# Mutating a minibinder against bovine mitochondrial thioredoxin

The target was mitochondrial thioredoxin from *Bos taurus*: TTFNIQDGPDFQDRVVNSETPVVVDFHAQWCGPCKILGPRLEKVVAKQHGKVVMAKVDIDDHTDLALEYEVSAVPTVLAMKNGDVVDKFVGIKDEDQLEAFLKKLIG

The starting binder was: QNIYEYFRRIAPSKAFEKFLIAPNKSEDEFDRLLKEDDEVDDLIYWQAKFMYHIYKKLEELAQ

This is the structural model for those sequences.
């Protein structure tokens, strides 16, 4: 499942308080690599049968979240579990790398 | 607090240096300056653009 974060309460409810591990994709419309990574990550997440969800955060709409989580580039993907950031990468990854990233998060 | 202090703390120093060259220029001029700079690889480019866009957004919100 993939969704776009609408505001702070939405992020709190659907990411921080999520009972399922969440990958958070910080992206922007001016970011070329984001347009490649986003759909690729969505595809790999869909293969996990609901064991992970994907939250998309547009940094131009949610500058406060980008600053709070100390994002310094796009795309940046955070792996979050029980409200904590447990892993992170910056830049584009291929499907095998994304599968490995998610496997570590899911367990 | 001050966005420059924040970026100095959290961003790689090279990317921060490139952001500082022209944060007051238009997006097109900033982008041109980055692309002409031999020291700017793809990662530094996107990091500097990130800082530029956050900076400009915060300026808008401060109005």
């Amino acid at each position: 499942t993939t969704f776009n974060i609408q505001d702070g309460p939405d992020f709190q409810d659907r990411v921080v308080n999520s009972e399922t591990p969440v990958v958070v994709d910080f992206h922007a419309q001016w970011c070329g690599p984001c347009k490649i990574l986003g759909p690729r990550l969505e595809k790999v997440v869909a293969k996990q049968h609901g064991k992970v969800v994907m939250a998309k955060v547009d940094i131009d709409d949610h500058t406060d979240l980008a600053l709070e989580y100390e994002v310094s580039a796009v795309p940046t993907v955070l792996a979050m579990k029980n409200g904590d950031v447990v892993d992170k990468f910056v830049g584009i990854k291929d499907e095998d790398q994304l599968e490995a990233f998610l496997k570590k998060l899911i367990g | 607090q001050n966005i420059y202090e924040y970026f100095r703390r959290i961003a790689p120093s090279k990317a921060f240096e490139k952001f500082l060259i022209a944060p007051n220029k238009s997006e097109d001029e900033f982008d041109r300056l980055l692309k002409e700079d031999d020291e700017v690889d793809d990662l530094i480019y996107w990091q500097a653009k990130f800082m530029y866009h956050i900076y400009k957004k915060l300026e808008e919100l401060a109005q």

Every structure and outcome here reflects how a prediction model saw the interface, and none was measured in a laboratory.

## Trial 1: glutamate in place of Asp42 and Ala62

This pair of binder mutations scored about level with the starting design, which remained the running best. Both sat in helix 4, where neither original residue had a lasting target contact. The longer Glu42 only grazed target Pro33, and Glu62 engaged nothing. Binder Gln47 settled against target Ala73, while binder Arg9 lost its salt bridge to target Glu70.

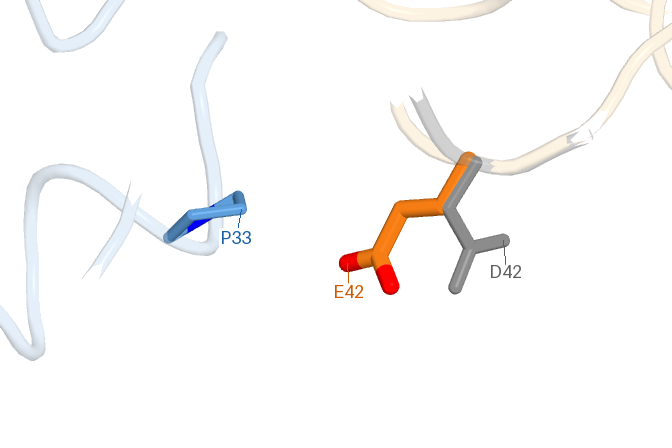
Glutamate (orange) in place of Asp42 (gray), with target Pro33 (blue). The close-ups each come from a single predicted structure, whose polar contacts are dashed; the description keeps to bonds found in a majority of the models.

## Trial 2: isoleucine in place of Phe50, methionine in place of His53, glutamine in place of Ile54, tryptophan in place of Leu58

The variant was predicted to bind far worse. Binder Phe50 had rested on target Ile59 and the Val71–Val74 loop, binder His53 on target Trp30, and binder Ile54 on target Ile59 and Thr63. Binder Leu58 had been marginal. No reliable binding arrangement emerged, perhaps because helix 4 no longer matched this largely hydrophobic patch.

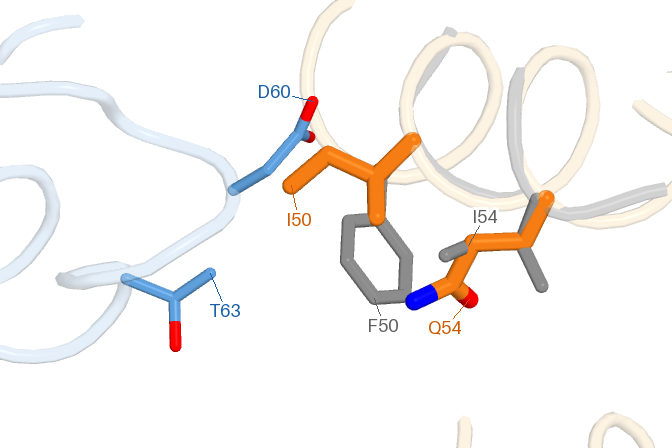
Isoleucine in place of Phe50 and glutamine in place of Ile54, with target Asp60 and Thr63 and the old binder overlaid on the new pose.

## Trial 3: phenylalanine in place of Tyr4, histidine in place of Tyr6

The predicted effect was positive, making this the running best. In binder helix 1, position 4 had no stable target contact before or after. His6 still leaned on target Leu67 but lacked the tyrosine's hydrogen bond to that residue's backbone. The benefit may have been indirect: binder Phe50 now reached target Ala66, and binder His53 hydrogen-bonded to target Trp30.

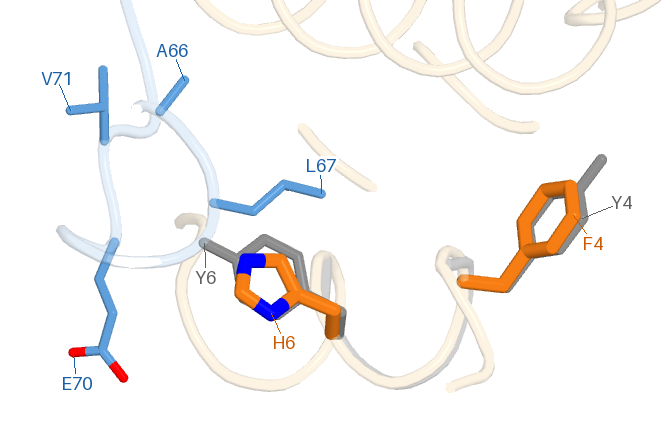
Histidine in place of Tyr6 and phenylalanine in place of Tyr4, with target Ala66, Leu67, Glu70 and Val71.

## Trial 4: serine in place of Ala11, leucine in place of Gln47

These mutations were expected to hurt badly and were dropped. Ala11, in a binder loop, had only brushed target Ser72, as binder Gln47 had target Ser72 and Ala73. Such light contacts did not explain why the binder could no longer be placed with confidence.

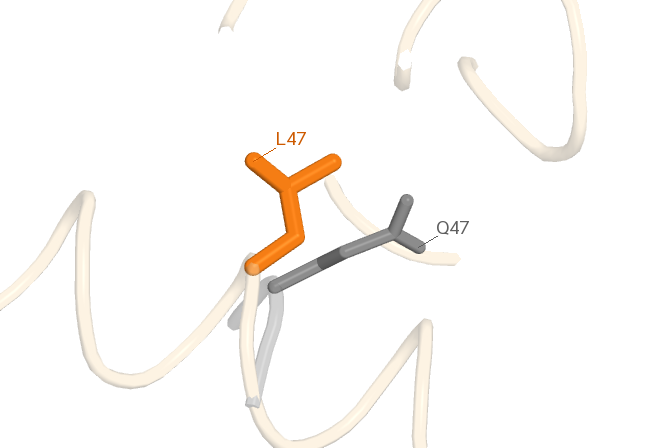
Leucine in place of Gln47, with the old binder overlaid on the new pose and no target residue near enough to draw.

## Trial 5: tyrosine in place of Trp46, tryptophan in place of Phe50, phenylalanine in place of His53, asparagine in place of Lys57

This set scored far below the running best. Binder Trp46 had covered target Trp30, Cys31 and Pro33, and binder Lys57 had lain against target Thr63. The new complex was too uncertain to interpret. Tryptophan may have crowded position 50, and phenylalanine's ring could not reproduce histidine's hydrogen bond, but neither effect was isolated.

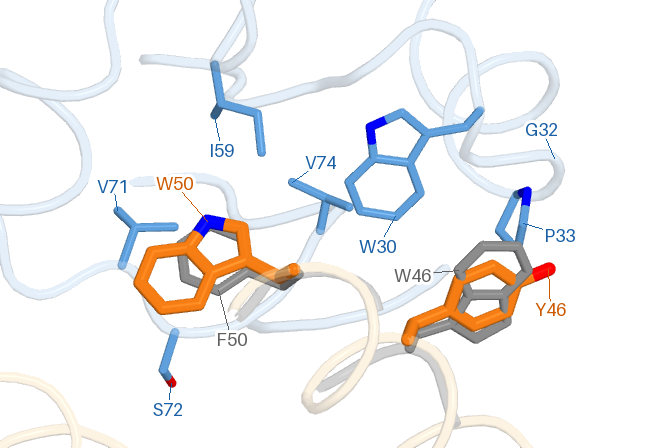
Tryptophan in place of Phe50 and tyrosine in place of Trp46, with target residues including Trp30, Pro33 and Ile59.

## Trial 6: isoleucine in place of Trp46, tyrosine in place of Gln47 and His53, tryptophan in place of Ile54

Together these were predicted to weaken binding greatly. They reshaped the surface that had met target Trp30, Ile59 and Thr63, and no dependable pose remained. Larger rings at binder positions 47, 53 and 54 may have kept helix 4 from seating.

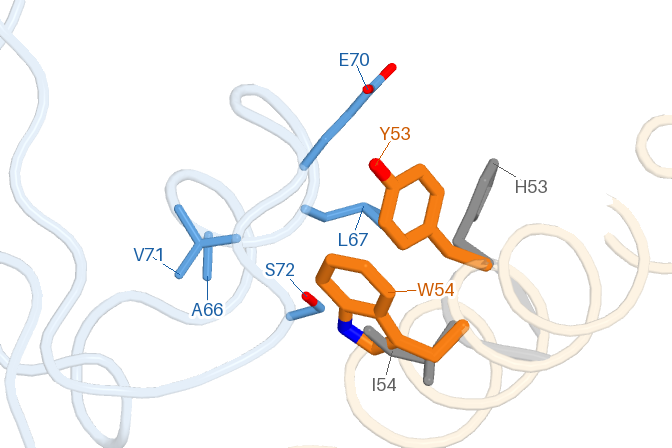
Tryptophan in place of Ile54 and tyrosine in place of His53, with target residues including Ala66, Leu67 and Glu70 and the old binder overlaid on the new pose.

## Trial 7: leucine in place of Met51, lysine in place of Leu61

The design was predicted to bind worse than the running best. Binder position 51 stayed out of the interface. Where binder Leu61 had skimmed target Thr63, lysine hydrogen-bonded to it and formed a salt bridge with target Asp64. Binder Leu58 gained packing against target Leu67, but binder Phe50 lost target Ala66. Polar pairs at an interface's rim compete with water, so these may have added little.

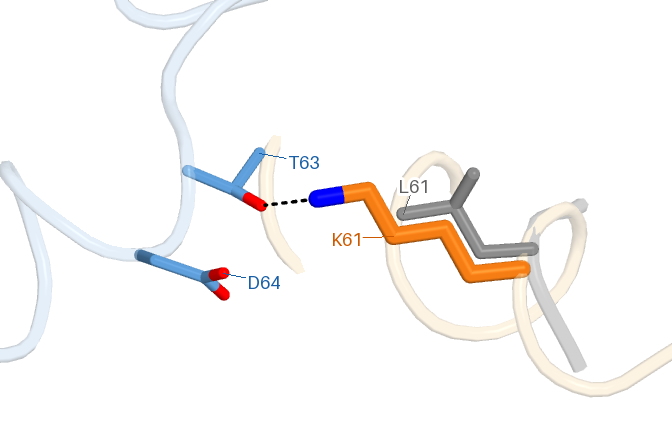
Lysine in place of Leu61, with target Thr63 and Asp64.

## Trial 8: isoleucine in place of His6 and His53, phenylalanine in place of Lys49, valine in place of Ile54

The predicted effect was strongly negative. Binder Lys49 and His53 had both pressed against target Trp30, while binder His6 had met target Leu67. With the new placement uncertain, losing His53's hydrogen bond and shortening the side chain facing target Ile59 were only possible causes.

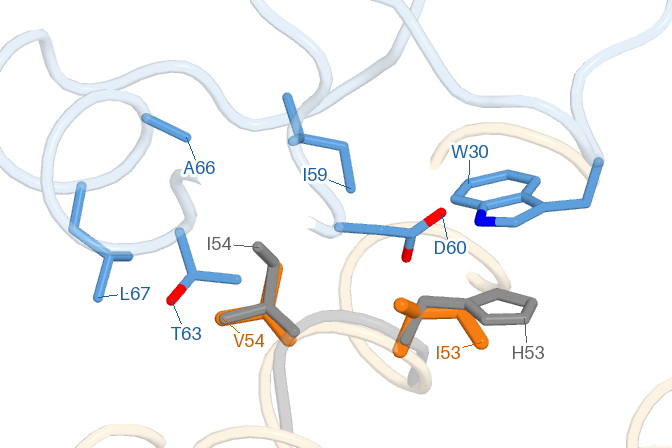
Isoleucine in place of His53 and valine in place of Ile54, with target residues including Trp30, Ile59 and Thr63.

## Trial 9: threonine in place of Ile10, tryptophan in place of Lys49

This pair scored below the running best. Ile10, in binder helix 1, had nestled against target Glu70 and Ser72, whereas the smaller, more polar threonine hardly reached Ser72. Binder Trp49 kept the contact with target Trp30, but binder His53 lost its hydrogen bond there. These losses plausibly outweighed new packing between binder Gln47 and target Ala73.

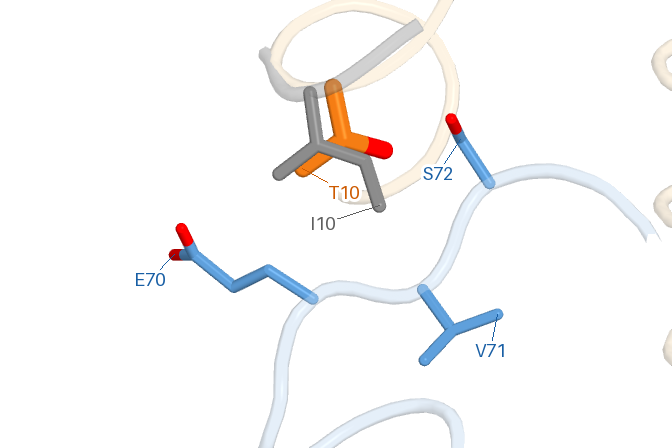
Threonine in place of Ile10, with target Glu70, Val71 and Ser72.

## Trial 10: leucine in place of Trp46 and Phe50, valine in place of His53, asparagine in place of Lys57

Predicted binding was essentially unchanged, so the running best stood. Binder Leu46 kept tryptophan's partners, and Leu50 kept phenylalanine's except target Ala66. Binder Val53 met target Trp30 without a hydrogen bond, while binder Asn57 added one to target Thr63. Target Leu67 traded binder Ile3 and His6 for Ile54 and Leu58. In this combination, aliphatic side chains apparently could do the rings' work.

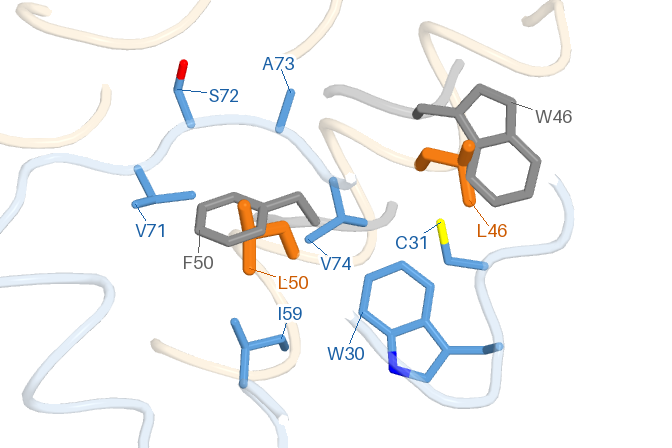
Leucine in place of Phe50 and Trp46, with target residues including Trp30, Ile59 and Val71.

## Trial 11: tryptophan in place of His6, methionine in place of Trp46, histidine in place of Lys57, asparagine in place of Leu61

Much weaker binding was predicted. Binder Trp6 added contact with target Glu70, and binder His57 hydrogen-bonded to the backbone of target Asp60. However, binder Met46 left the target's Trp30 patch for a faint touch on Val74 and Pro75, and binder Asn61 disengaged. Binder Phe50 also lost target Ala66, and binder His53 its hydrogen bond. Loosening the center probably cost more than the edges gained.

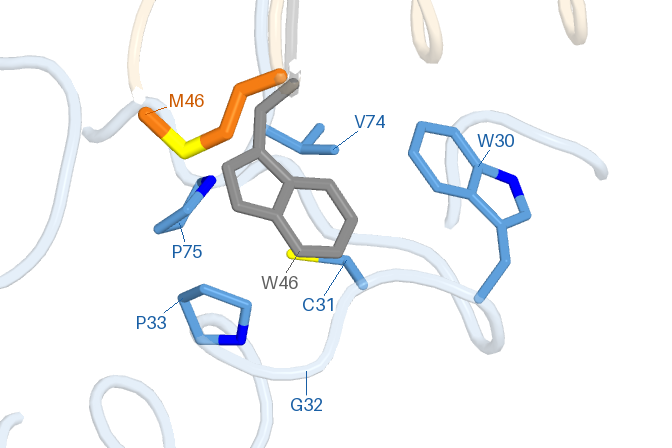
Methionine in place of Trp46, with target residues including Trp30, Pro33, Val74 and Pro75.

## Trial 12: asparagine in place of Ile10, tyrosine in place of Lys57

The variant scored far below the running best and had no trustworthy pose. Like threonine, polar asparagine may have replaced isoleucine poorly against target Glu70 and Ser72. A bulky ring beside target Thr63 could also have contributed.

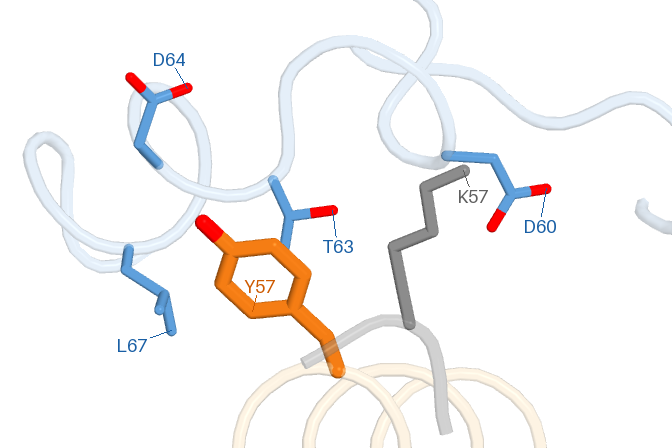
Tyrosine in place of Lys57, with target Asp60, Thr63, Asp64 and Leu67.

## Trial 13: glycine in place of Ala22, alanine in place of Glu36, glutamate in place of Asp42 and Leu61

These mutations were expected to help, and all joined the running best. Binder positions 22 and 36, in helices 2 and 3, stayed outside the interface. Binder Glu42 again grazed target Pro33, and binder Glu61, like leucine, only skimmed target Thr63. The contacts left the gain unexplained.

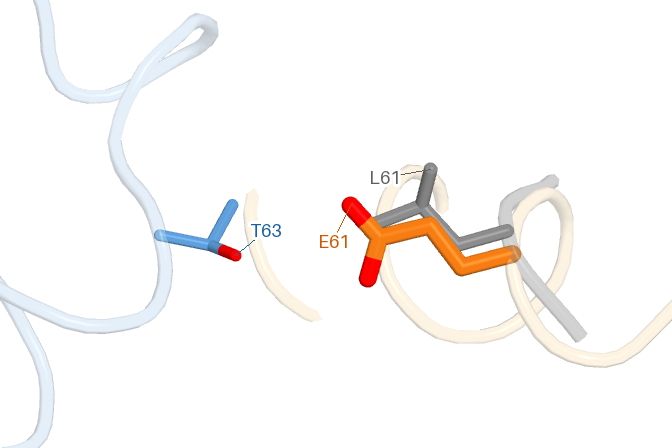
Glutamate in place of Leu61, with target Thr63.

## Trial 14: histidine in place of Arg9, tyrosine in place of Phe50

The predicted effect was large and negative, and the binder's placement became uncertain. Shorter, mostly neutral histidine was unlikely to preserve arginine's salt bridge to target Glu70. Tyrosine may also have pushed a hydroxyl into the nonpolar patch around target Ile59, Ala66 and Val71.

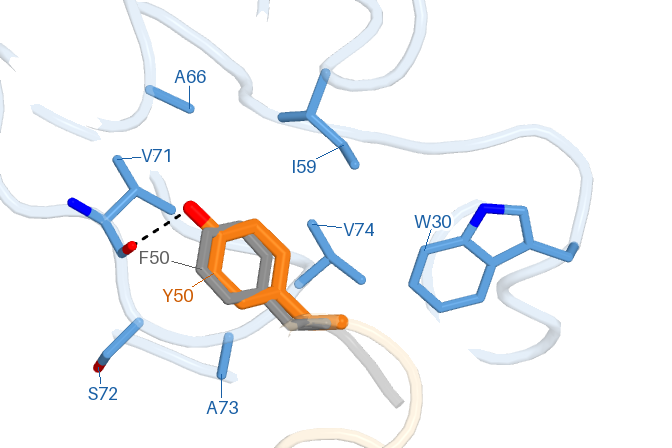
Tyrosine in place of Phe50, with target residues including Ile59, Ala66 and Val71.

## Trial 15: serine in place of Pro12, lysine in place of Pro23

The pair was predicted to strengthen binding and was kept. Neither binder position, 12 in a loop or 23 in helix 2, held a target contact before or after. Binder Gln47, however, gained a hydrogen bond to target Ser72, possibly because removing rigid prolines let the backbone adjust.

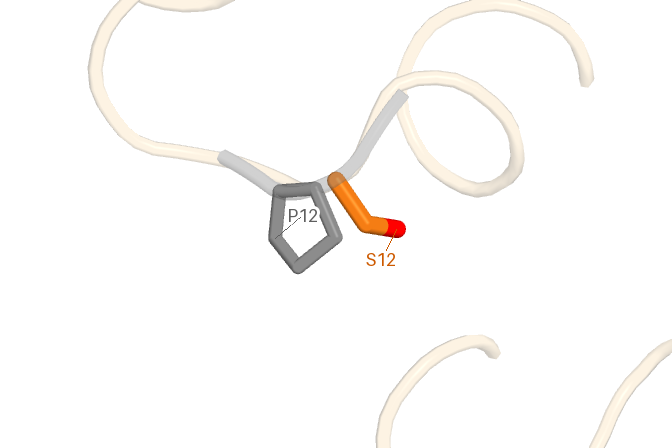
Serine in place of Pro12, with no target residue near enough to draw.

## The final design

The overall best combined the mutations of trials 3, 13 and 15 and was predicted to bind far better than the start, with a confidently modelled interface: QNIFEHFRRIASSKAFEKFLIGKNKSEDEFDRLLKADDEVDELIYWQAKFMYHIYKKLEEEAQ

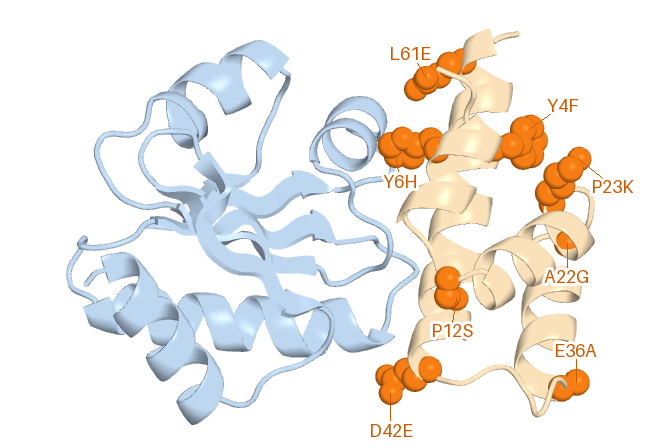
The final complex, with the target pale blue, the binder pale orange and the mutated side chains as orange spheres.

## What this target wants from a binder

The predictions favored a largely hydrophobic face on binder helix 4. Its Trp46, Lys49 and hydrogen-bonding His53 gathered around target Trp30, its Phe50 and Ile54 covered target Ile59, and its Lys57 met target Thr63. Polar binder Gln47 suited target Ser72. From binder helix 1, they favored Ile3 and His6 against target Leu67, a positive Arg9 opposite target Glu70, and a nonpolar Ile10.

Leucine at binder positions 46 and 50 was tolerated in one combination. The predictions disfavored every set with a larger ring at 50, a polar residue at 10 or a replacement for Ile54, though none of these was tried alone, and extra polar bonds at the rim did not ensure a gain. They favored preserving the central contacts while varying the binder's periphery and scaffold.